Edits to a Nanobody Against a Transposon-Transfer Assisting Protein

The target is a transposon-transfer assisting protein from Stomatobaculum, possibly only one domain of it.

Target sequence: MAFSIEERTLIELYSDLESPSLEKVMQNTERNLPAIEDSELVEQLTSLLHKLSALTDADFRKIDFTDIIGY

Starting nanobody, numbered sequentially along the chain: QVKLEESGGGSVQTGGSLRLTCAASGRTSSISTMGWFRQAPGKEREFVSGIKLIIGSTGYADSVKGRFTISRDNAKNTVDLQMNSLKPEDTAIYYCAARVLTTKGRSLNLYNYWGQGTQVTVSS

In silico complex, binder last:
């Protein structure tokens, strides 16, 4: 399953600093959704949650973030 | 550009406490993680603690767990490091660092902005 740069940026923003996992990214996203006033961002995160729910842990570990982190 | 400025360093006796603050300015909305590194004389720079700015998730080096606490204030764009039960081996220059996301980024583990450093000295 492919993720856009925008989607991978959102996944990184909601990933734990230590031992990130699919379950925790989804929990972090769900926990923070109610505080978000930007309706477009809420739609993006809701769509992302549906997409993440279809992954296995192995699929999640294959996601590449190297093109969104600066040097 | 992101600019980082440390404050709160100084000298304290063993068992004492200090609180470091790092203030971020510039394009702060793209900062995903802020943290602290330290470098003692003759040693390599080492990770101390970090925090994810949106979710508040924290991380600590084993040597400081239970003694140091990192926290954030998103309204002020600051991150604090509360250092308790200080030991002489905590003596070092402490650097604030930030990881900024870009569309041309590299590794998730890379901190790409750094402060000037603040000295912490713990005497016996």
């Amino acid at each position: 399953m492919a993720f856009s740069i925008e989607e991978r940026t959102l996944i990184e923003l909601y990933s734990d600093l230590e031992s990130p996992s699919l379950e925790k990214v989804m929990q972090n996203t769900e926990r923070n959704l109610p505080a978000i006033e930007d309706s477009e961002l809420v739609e993006q995160l809701t769509s992302l949650l549906h997409k993440l729910s279809a992954l296995t842990d192995a699929d999640f570990r294959k996601i590449d973030f190297t093109d969104i982190i600066g040097y | 550009q992101v600019k980082l400025e440390e404050s709160g360093g100084g000298s304290v006796q063993t068992g004492g406490s200090l609180r470091l603050t790092c203030a971020a300015s510039g394009r702060t909305s793209s900062i995903s993680t802020m943290g602290w590194f330290r470098q003692a004389p003759g040693k390599e720079r080492e990770f101390v603690s970090g925090i994810k700015l949106i979710i508040g998730s924290t991380g600590y080096a084993d040597s400081v767990k239970g003694r140091f606490t990192i926290s954030r204030d998103n309204a002020k764009n600051t991150v604090d490091l509360q250092m308790n039960s200080l030991k002489p081996e905590d003596t070092a220059i402490y650097y604030c660092a930030a990881r900024v996301l870009t569309t041309k980024g590299r590794s998730l583990n890379l901190y790409n902005y750094w402060g000037q450093g603040t000295q912490v000295t713990v005497s016996s």

Every structure and every binding outcome below was computed, and none was measured.

In round 1 the parent was the starting design. It was Ser32→Lys, Ile51→Met and Ile55→Tyr whose consequences for binding were examined: binding was predicted to worsen greatly. Ile55, in the second binding loop (CDR2), had packed against target Tyr14, Ser15 and Asn28. Ser32 (CDR1) and Ile51 (CDR2) had made only marginal contact. The variant gave no reliable pose, so its new contacts cannot be described. One possible reason is that the bulkier, more polar Tyr55 suited the Ile55 site poorly. The parent was kept.

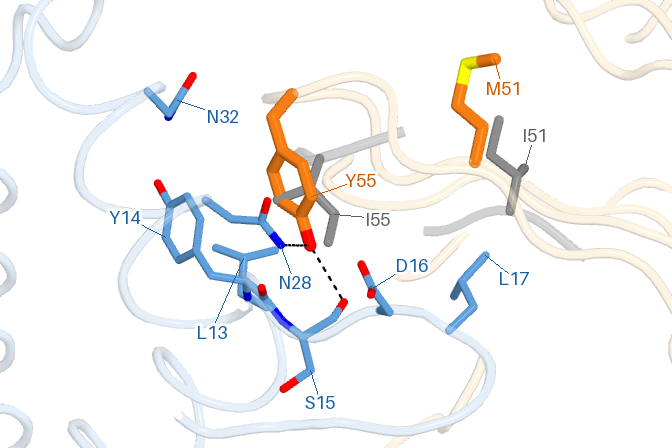
Close-up of Ile55→Tyr and Ile51→Met near target Tyr14, Ser15, Leu17 and Asn28, with old side chains gray, new ones orange and the target's residues blue. The close-ups each come from a single predicted structure, whose polar contacts are dashed; some don't hold up in repeat predictions, and the text doesn't count them.

In round 2, with Leu101→Phe, Asn109→Ala and Asn112→Leu, all in the third loop (CDR3), predicted binding came out far stronger than for the parent. Leu101 had packed on target Leu13 alone; Phe101 reached Leu10, Leu13 and Leu41. Residue 112 moved from Tyr71 to Ile69, while residue 109 had no steady contact before or after. The pose also shifted, and the side chain of Arg99 gained a hydrogen bond to the backbone of Ile69. The larger aromatic ring at 101 probably helped by covering more of the leucine surface, though the edits were not separated. All three were carried forward.

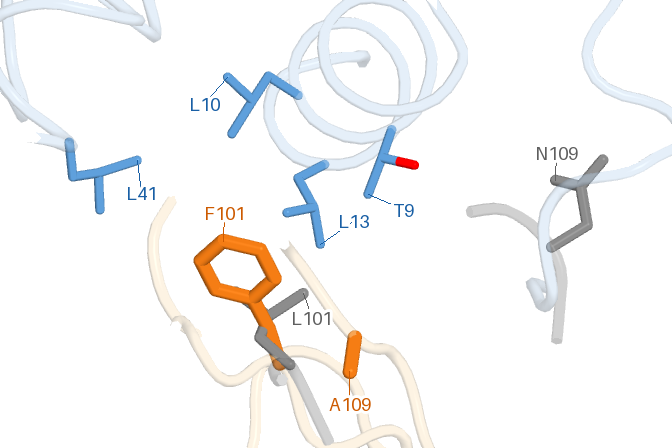
Close-up of Leu101→Phe and Asn109→Ala near target Thr9, Leu10, Leu13 and Leu41, with the old binder laid onto the new pose.

Round 3 tested the variant Met34→Phe, Ala97→Met and Leu108→Tyr; its predicted affinity was about the same as the parent's. Residue 34 (CDR1) touched nothing steadily in either form. In CDR3, Met97 packed on target Tyr71, which Ala97 had only grazed, and Tyr108 kept Leu108's packing on Glu6, Thr9 and Leu10 while adding Leu41 and a hydrogen bond to Gln44. Elsewhere, Phe101 lost Leu41 and Thr103 lost its hydrogen bond to Asp38. Gains and losses may have offset each other. The parent stayed.

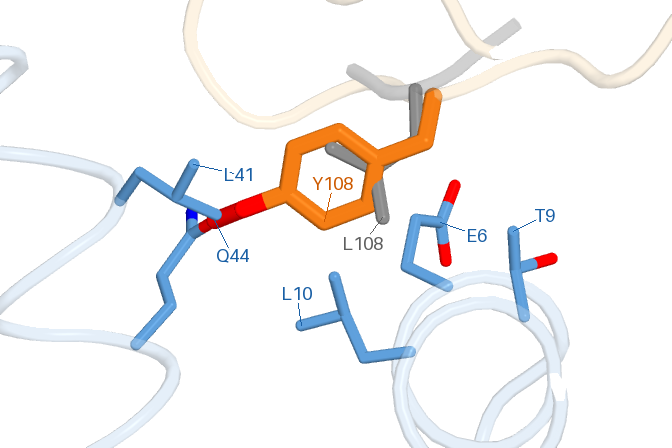
Close-up of Leu108→Tyr near target Glu6, Thr9, Leu10, Leu41 and Gln44.

In round 4, for Ile54→Gln, Ile55→Arg and Arg99→Asn, the model expected binding to fall steeply. The two CDR2 isoleucines had packed on target Tyr14, Ile55 also on Asn28. Arg99 had formed a salt bridge with Glu12 and a hydrogen bond to the backbone of Ile69. No trustworthy pose emerged. Polar side chains at 54 and 55 would be expected to pack less well, and Asn99 has no charge to pair with Glu12. None of the edits was kept.

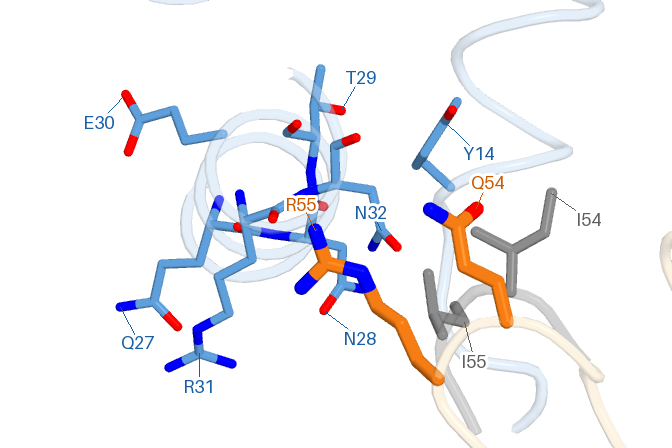
Close-up of Ile55→Arg and Ile54→Gln near target Tyr14, Asn28 and Asn32, with the variant laid onto the earlier design's pose.

In round 5, according to the prediction, the Ile54→Leu, Phe101→Trp and Arg106→Asp variant bound the target far worse than the parent. Ile54 had packed on target Tyr14, and Phe101 on Leu10, Leu13 and Leu41. Arg106, in CDR3, had packed on Gln44 and made backbone hydrogen bonds to Glu40 and Gln44. The variant's placement could not be trusted. An acidic Asp106 near Glu40 probably introduced repulsion, but the other two edits may have contributed. The parent carried on unchanged.

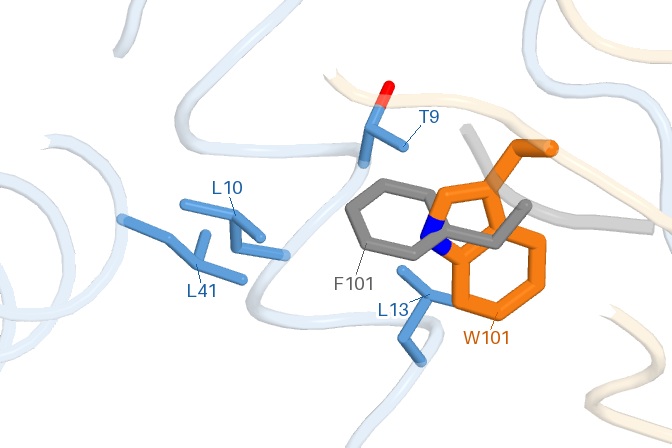
Close-up of Phe101→Trp near target Thr9, Leu10, Leu13 and Leu41, with the variant laid onto the earlier design's pose.

In round 6, Thr33→Ile, Ile55→Leu and Arg99→Pro in the binder, when compared with the parent, produced much looser predicted binding. Thr33 (CDR1) had packed on target Tyr71, Ile55 on Tyr14 and Asn28. Arg99 had held Glu12 by charge and the backbone of Ile69 by a hydrogen bond. With no dependable pose, the replacements' contacts are unknown. Pro99 cannot supply the side-chain interactions of Arg99, which may explain part of the loss. The edits were dropped.

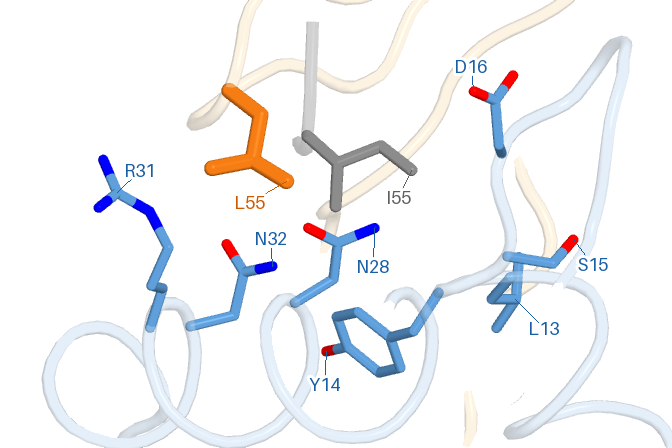
Close-up of Ile55→Leu near target Leu13, Tyr14, Asn28 and Asn32.

In round 7 it was Met34→Tyr, Arg99→Trp and Leu110→Phe whose consequences for binding were examined: binding was predicted to improve. Trp99 gave up Arg99's salt bridge with target Glu12 but kept the hydrogen bond to the backbone of Ile69 and packed on Tyr71. Leu110 (CDR3) had packed on Thr9 and Ile69; Phe110 packed on Thr9, Glu12, Leu13 and Ile68. Residue 34 still had no steady contact. Arg106 gained a salt bridge with Glu40. Added aromatic surface at 99 and 110 plausibly outweighed the lost charge pair. All three edits entered the new parent.

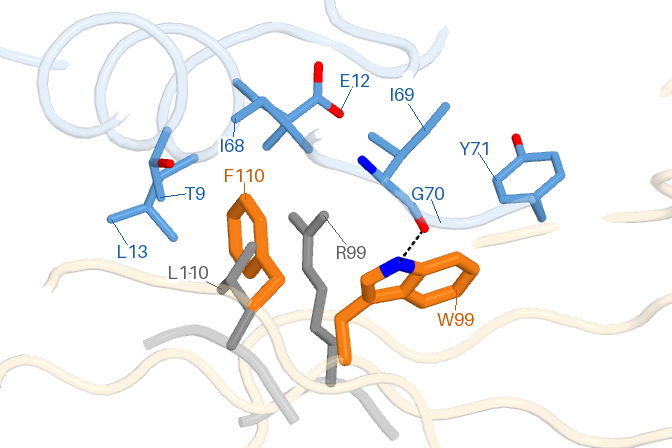
Close-up of Leu110→Phe and Arg99→Trp near target Glu12, Leu13, Ile68, Ile69 and Tyr71.

In round 8, with Gly50→Glu, Arg106→Tyr and Ser107→Phe, predicted binding came out far weaker than for the parent. Arg106 had packed on target Glu40 and paired with its charge. Gly50 (CDR2) had only brushed Leu17, and Ser107 (CDR3) only Glu6. The model settled on no convincing pose. Tyr106 lacks the positive charge that had matched Glu40, a likely contributor among the three edits. The previous parent remained in place.

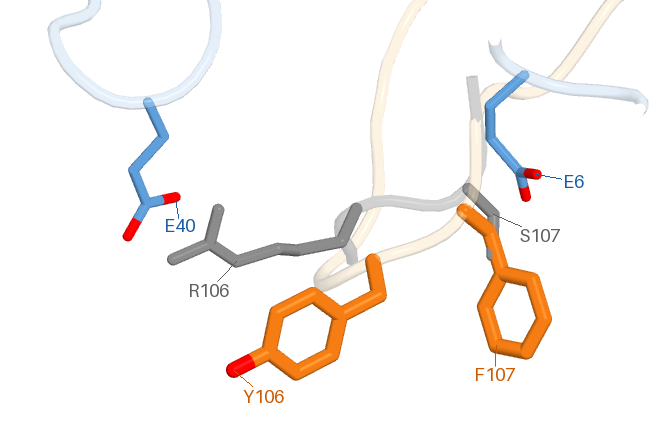
Close-up of Arg106→Tyr and Ser107→Phe near target Glu6 and Glu40, with the variant laid onto the earlier design's pose.

Round 9 tested the variant Ile55→Thr, Ser57→Val and Phe101→Ser; its predicted affinity was greatly decreased relative to the parent. Ile55 had packed on target Tyr14 and Asn28, and Phe101 on Thr9, Leu10 and Leu13. Ser57, in CDR2, had hydrogen-bonded to Asp16 and to the backbone of Leu17. Again the pose was unreliable. Ser101 is too small and polar to replace the packing of Phe101, and Val57 cannot form the side-chain hydrogen bonds of Ser57. Nothing was carried over.

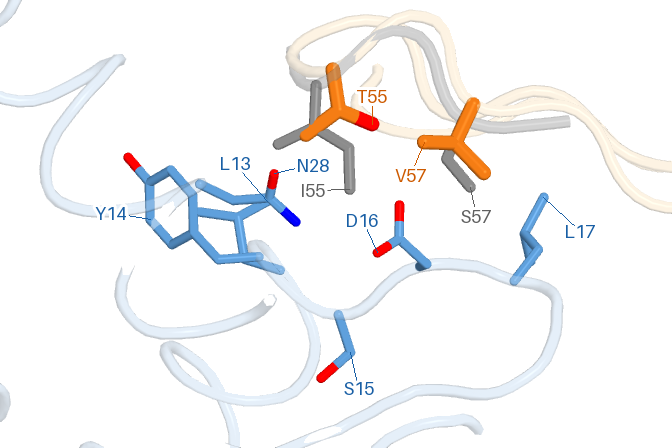
Close-up of Ile55→Thr and Ser57→Val near target Tyr14, Asp16, Leu17 and Asn28, with the variant laid onto the earlier design's pose.

In round 10, for Gly59→Pro, Thr103→Ser and Leu108→Phe, the model expected binding to drop sharply. Leu108 had packed on target Glu6, Thr9 and Leu10. Gly59 (CDR2) had lightly touched Leu17 and Glu18, and Thr103 (CDR3) Asp38. The variant's pose was too uncertain to read. The contacts do not explain the size of the loss; bulk at 108 is not an obvious culprit, since Tyr108 had been tolerated in round 3. The parent held its place.

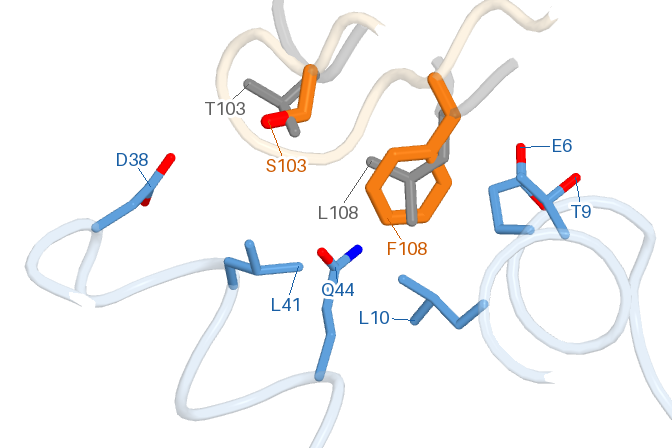
Close-up of Leu108→Phe and Thr103→Ser near target Glu6, Thr9, Leu10 and Asp38.

In round 11, according to the prediction, the Lys52→Ser, Phe101→Val and Arg106→Lys variant bound the target far worse than the parent. Lys52, in CDR2, had formed a salt bridge with target Glu12, hydrogen bonds to the backbone of Glu12 and Ser15, and packing on Leu17. Phe101 had covered Thr9, Leu10 and Leu13, and Arg106 had paired with Glu40. No pose could be assigned with confidence. Ser52 loses the charge facing Glu12 and Val101 offers less surface, so either might have contributed. The edits were set aside.

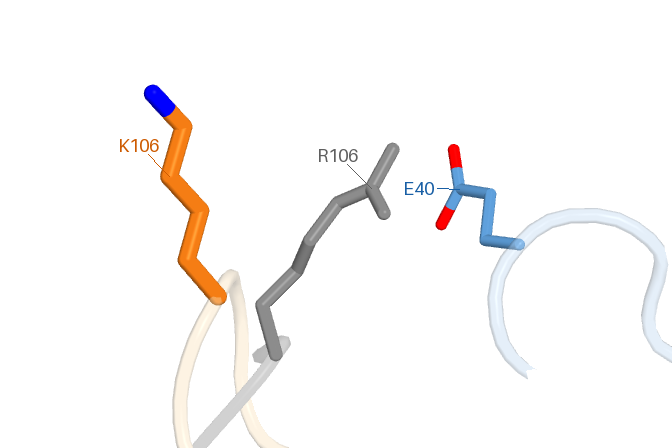
Close-up of Arg106→Lys near target Glu40, with the variant laid onto the earlier design's pose.

In round 12, Ile55→Leu, Ser57→Asp and Phe101→Leu in the binder, when compared with the parent, produced looser predicted binding. Here the pose was readable. Leu55 kept the packing on target Tyr14 and Asn28. Asp57 kept the hydrogen bond to the backbone of Leu17 but placed a like charge close to Asp16. Leu101 packed only on Leu13, losing Thr9 and Leu10. The repulsion at 57 and the smaller contact at 101 both fit the result, despite new contacts from Arg106 to Glu43 and Gln44. The parent was retained.

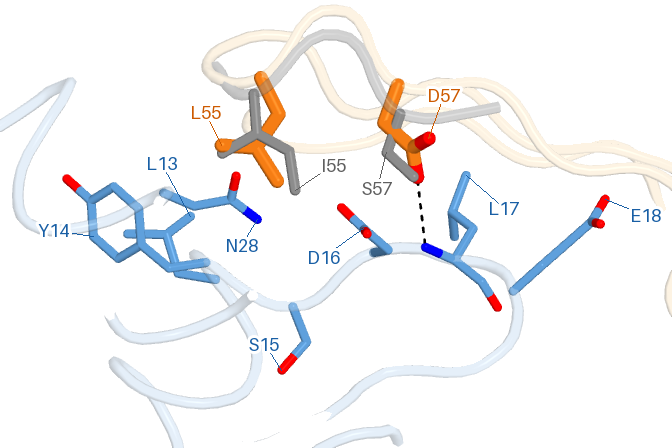
Close-up of Ile55→Leu and Ser57→Asp near target Tyr14, Asp16, Leu17 and Asn28.

In round 13 it was Ser32→Ile, Ser57→Ala and Phe101→His whose consequences for binding were examined: binding was predicted to worsen greatly. Ser32 had barely met target Leu13. Ser57 had hydrogen-bonded to Asp16 and the backbone of Leu17, and Phe101 had packed on Thr9, Leu10 and Leu13. The resulting pose was not credible. Ala57 has no hydroxyl for those hydrogen bonds, a probable part of the loss. The same parent went on.

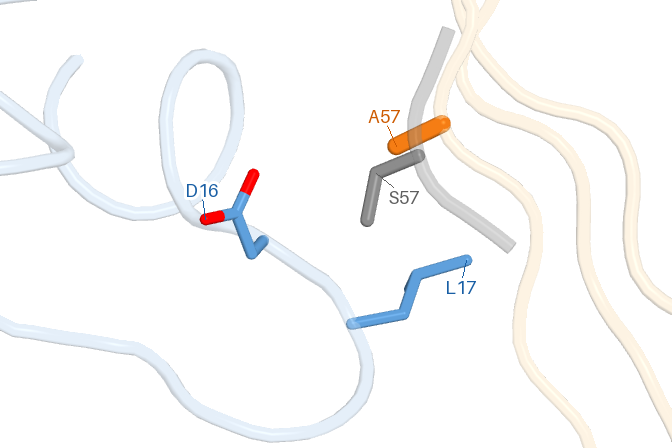
Close-up of Ser57→Ala near target Asp16 and Leu17.

In round 14, with Gly59→Ile, Thr103→Tyr and Leu108→Asn, predicted binding came out far weaker than for the parent. Ile59 gained packing on target Leu17 and Glu18, but Tyr103 made only faint contacts with Glu6, Leu10 and Gln44. Asn108 lost Leu108's packing on Glu6, Thr9 and Leu10. Trp99 also lost its hydrogen bond to the backbone of Ile69, and Phe37 its packing on Tyr71. A small polar side chain at 108 probably suited this partly greasy surface poorly. The parent was unchanged.

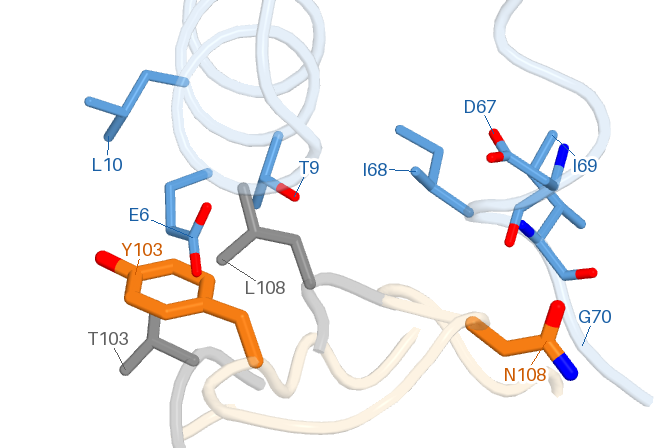
Close-up of Leu108→Asn and Thr103→Tyr near target Glu6, Thr9, Leu10 and Ile68, with the old binder laid onto the new pose.

Round 15 tested the variant Ser32→Thr, Thr103→Lys and Ser107→Arg; its predicted affinity was increased relative to the parent. Thr103 had hardly met target Asp38, whereas Lys103 formed salt bridges with Asp38 and Glu40 and packed on Asp38 and Leu41. Thr32 packed on Leu13, which Ser32 had only skimmed. Arg107 still made only slight contact with Glu6. Arg106 added a salt bridge with Glu43 and a backbone hydrogen bond to Gln44. Positive charge at 103 facing two acids is the likeliest gain, though it was not isolated. All three edits were adopted.

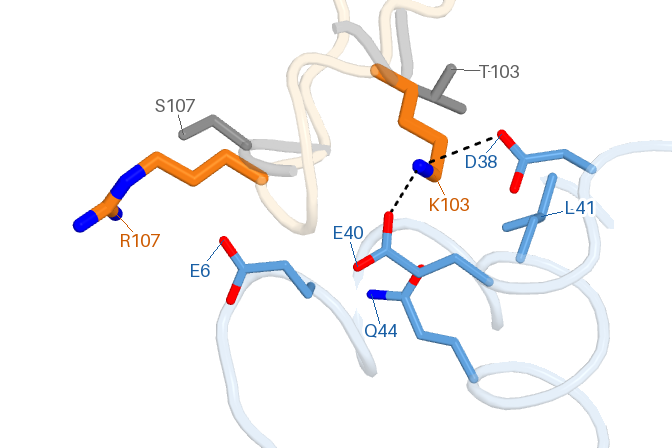
Close-up of Thr103→Lys and Ser107→Arg near target Glu6, Asp38, Glu40 and Leu41.

In round 16, for Gly50→Tyr, Ile54→Lys and Ser57→Pro, the model expected binding to fall steeply. Ile54 had packed on target Leu13 and Asn32, and Ser57 had hydrogen-bonded to Asp16 and the backbone of Leu17. Gly50 had just touched Leu17. No firm pose was obtained. Lys54 puts a charge where a greasy side chain had packed, and Pro57 lacks the hydroxyl of Ser57; both may have hurt. The edits were not taken up.

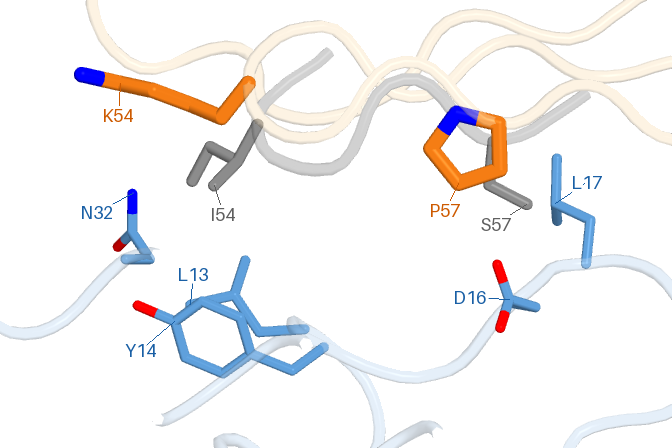
Close-up of Ile54→Lys and Ser57→Pro near target Leu13, Asp16, Leu17 and Asn32, with the variant laid onto the earlier design's pose.

The best design overall was therefore the round 15 variant, predicted to bind far better than the starting nanobody. It carries the edits of rounds 2, 7 and 15.

Final sequence: QVKLEESGGGSVQTGGSLRLTCAASGRTSSITTYGWFRQAPGKEREFVSGIKLIIGSTGYADSVKGRFTISRDNAKNTVDLQMNSLKPEDTAIYYCAAWVFTKKGRRLAFYLYWGQGTQVTVSS

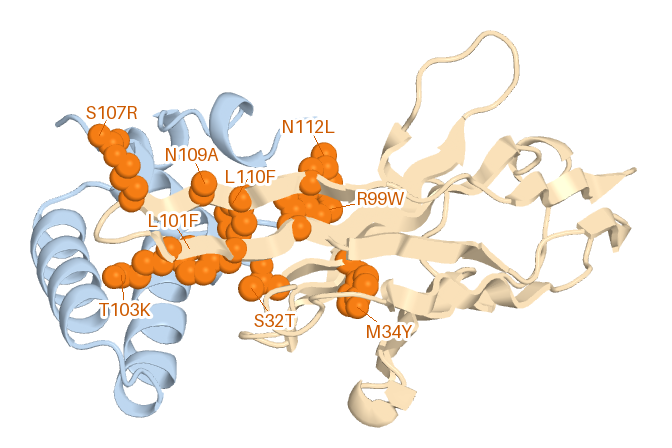
The whole final complex, with the target pale blue, the binder pale orange and the side chains that differ from the start shown as orange spheres.

For this target, the predictions favor a greasy CDR3 core flanked by positive charge. Phe101 covers target Thr9, Leu10 and Leu13; every replacement tried there (Trp, Ser, Val, Leu, His) came in a losing group. Phe110 and Trp99 add aromatic surface, the latter against Tyr71. Position 108 favors Leu, with Tyr about equal in its group, while the groups with Phe or Asn lost. Lys103 and Arg106 face Asp38, Glu40 and Glu43. Even Lys at 106 appeared in a losing group, so Arg is the safer choice there.

In CDR2, the predictions favor Lys52 for Glu12, isoleucine at 54 and 55 against Leu13, Tyr14 and neighboring residues, and the small hydroxyl of Ser57 beside Asp16. Thr32 in CDR1 adds modest packing on Leu13. The things to avoid are acidic side chains near the target's acids, polar or charged replacements at 54 and 55, and loss of the hydroxyl at 57. Because edits were always made in threes, these position-by-position lessons remain inferences.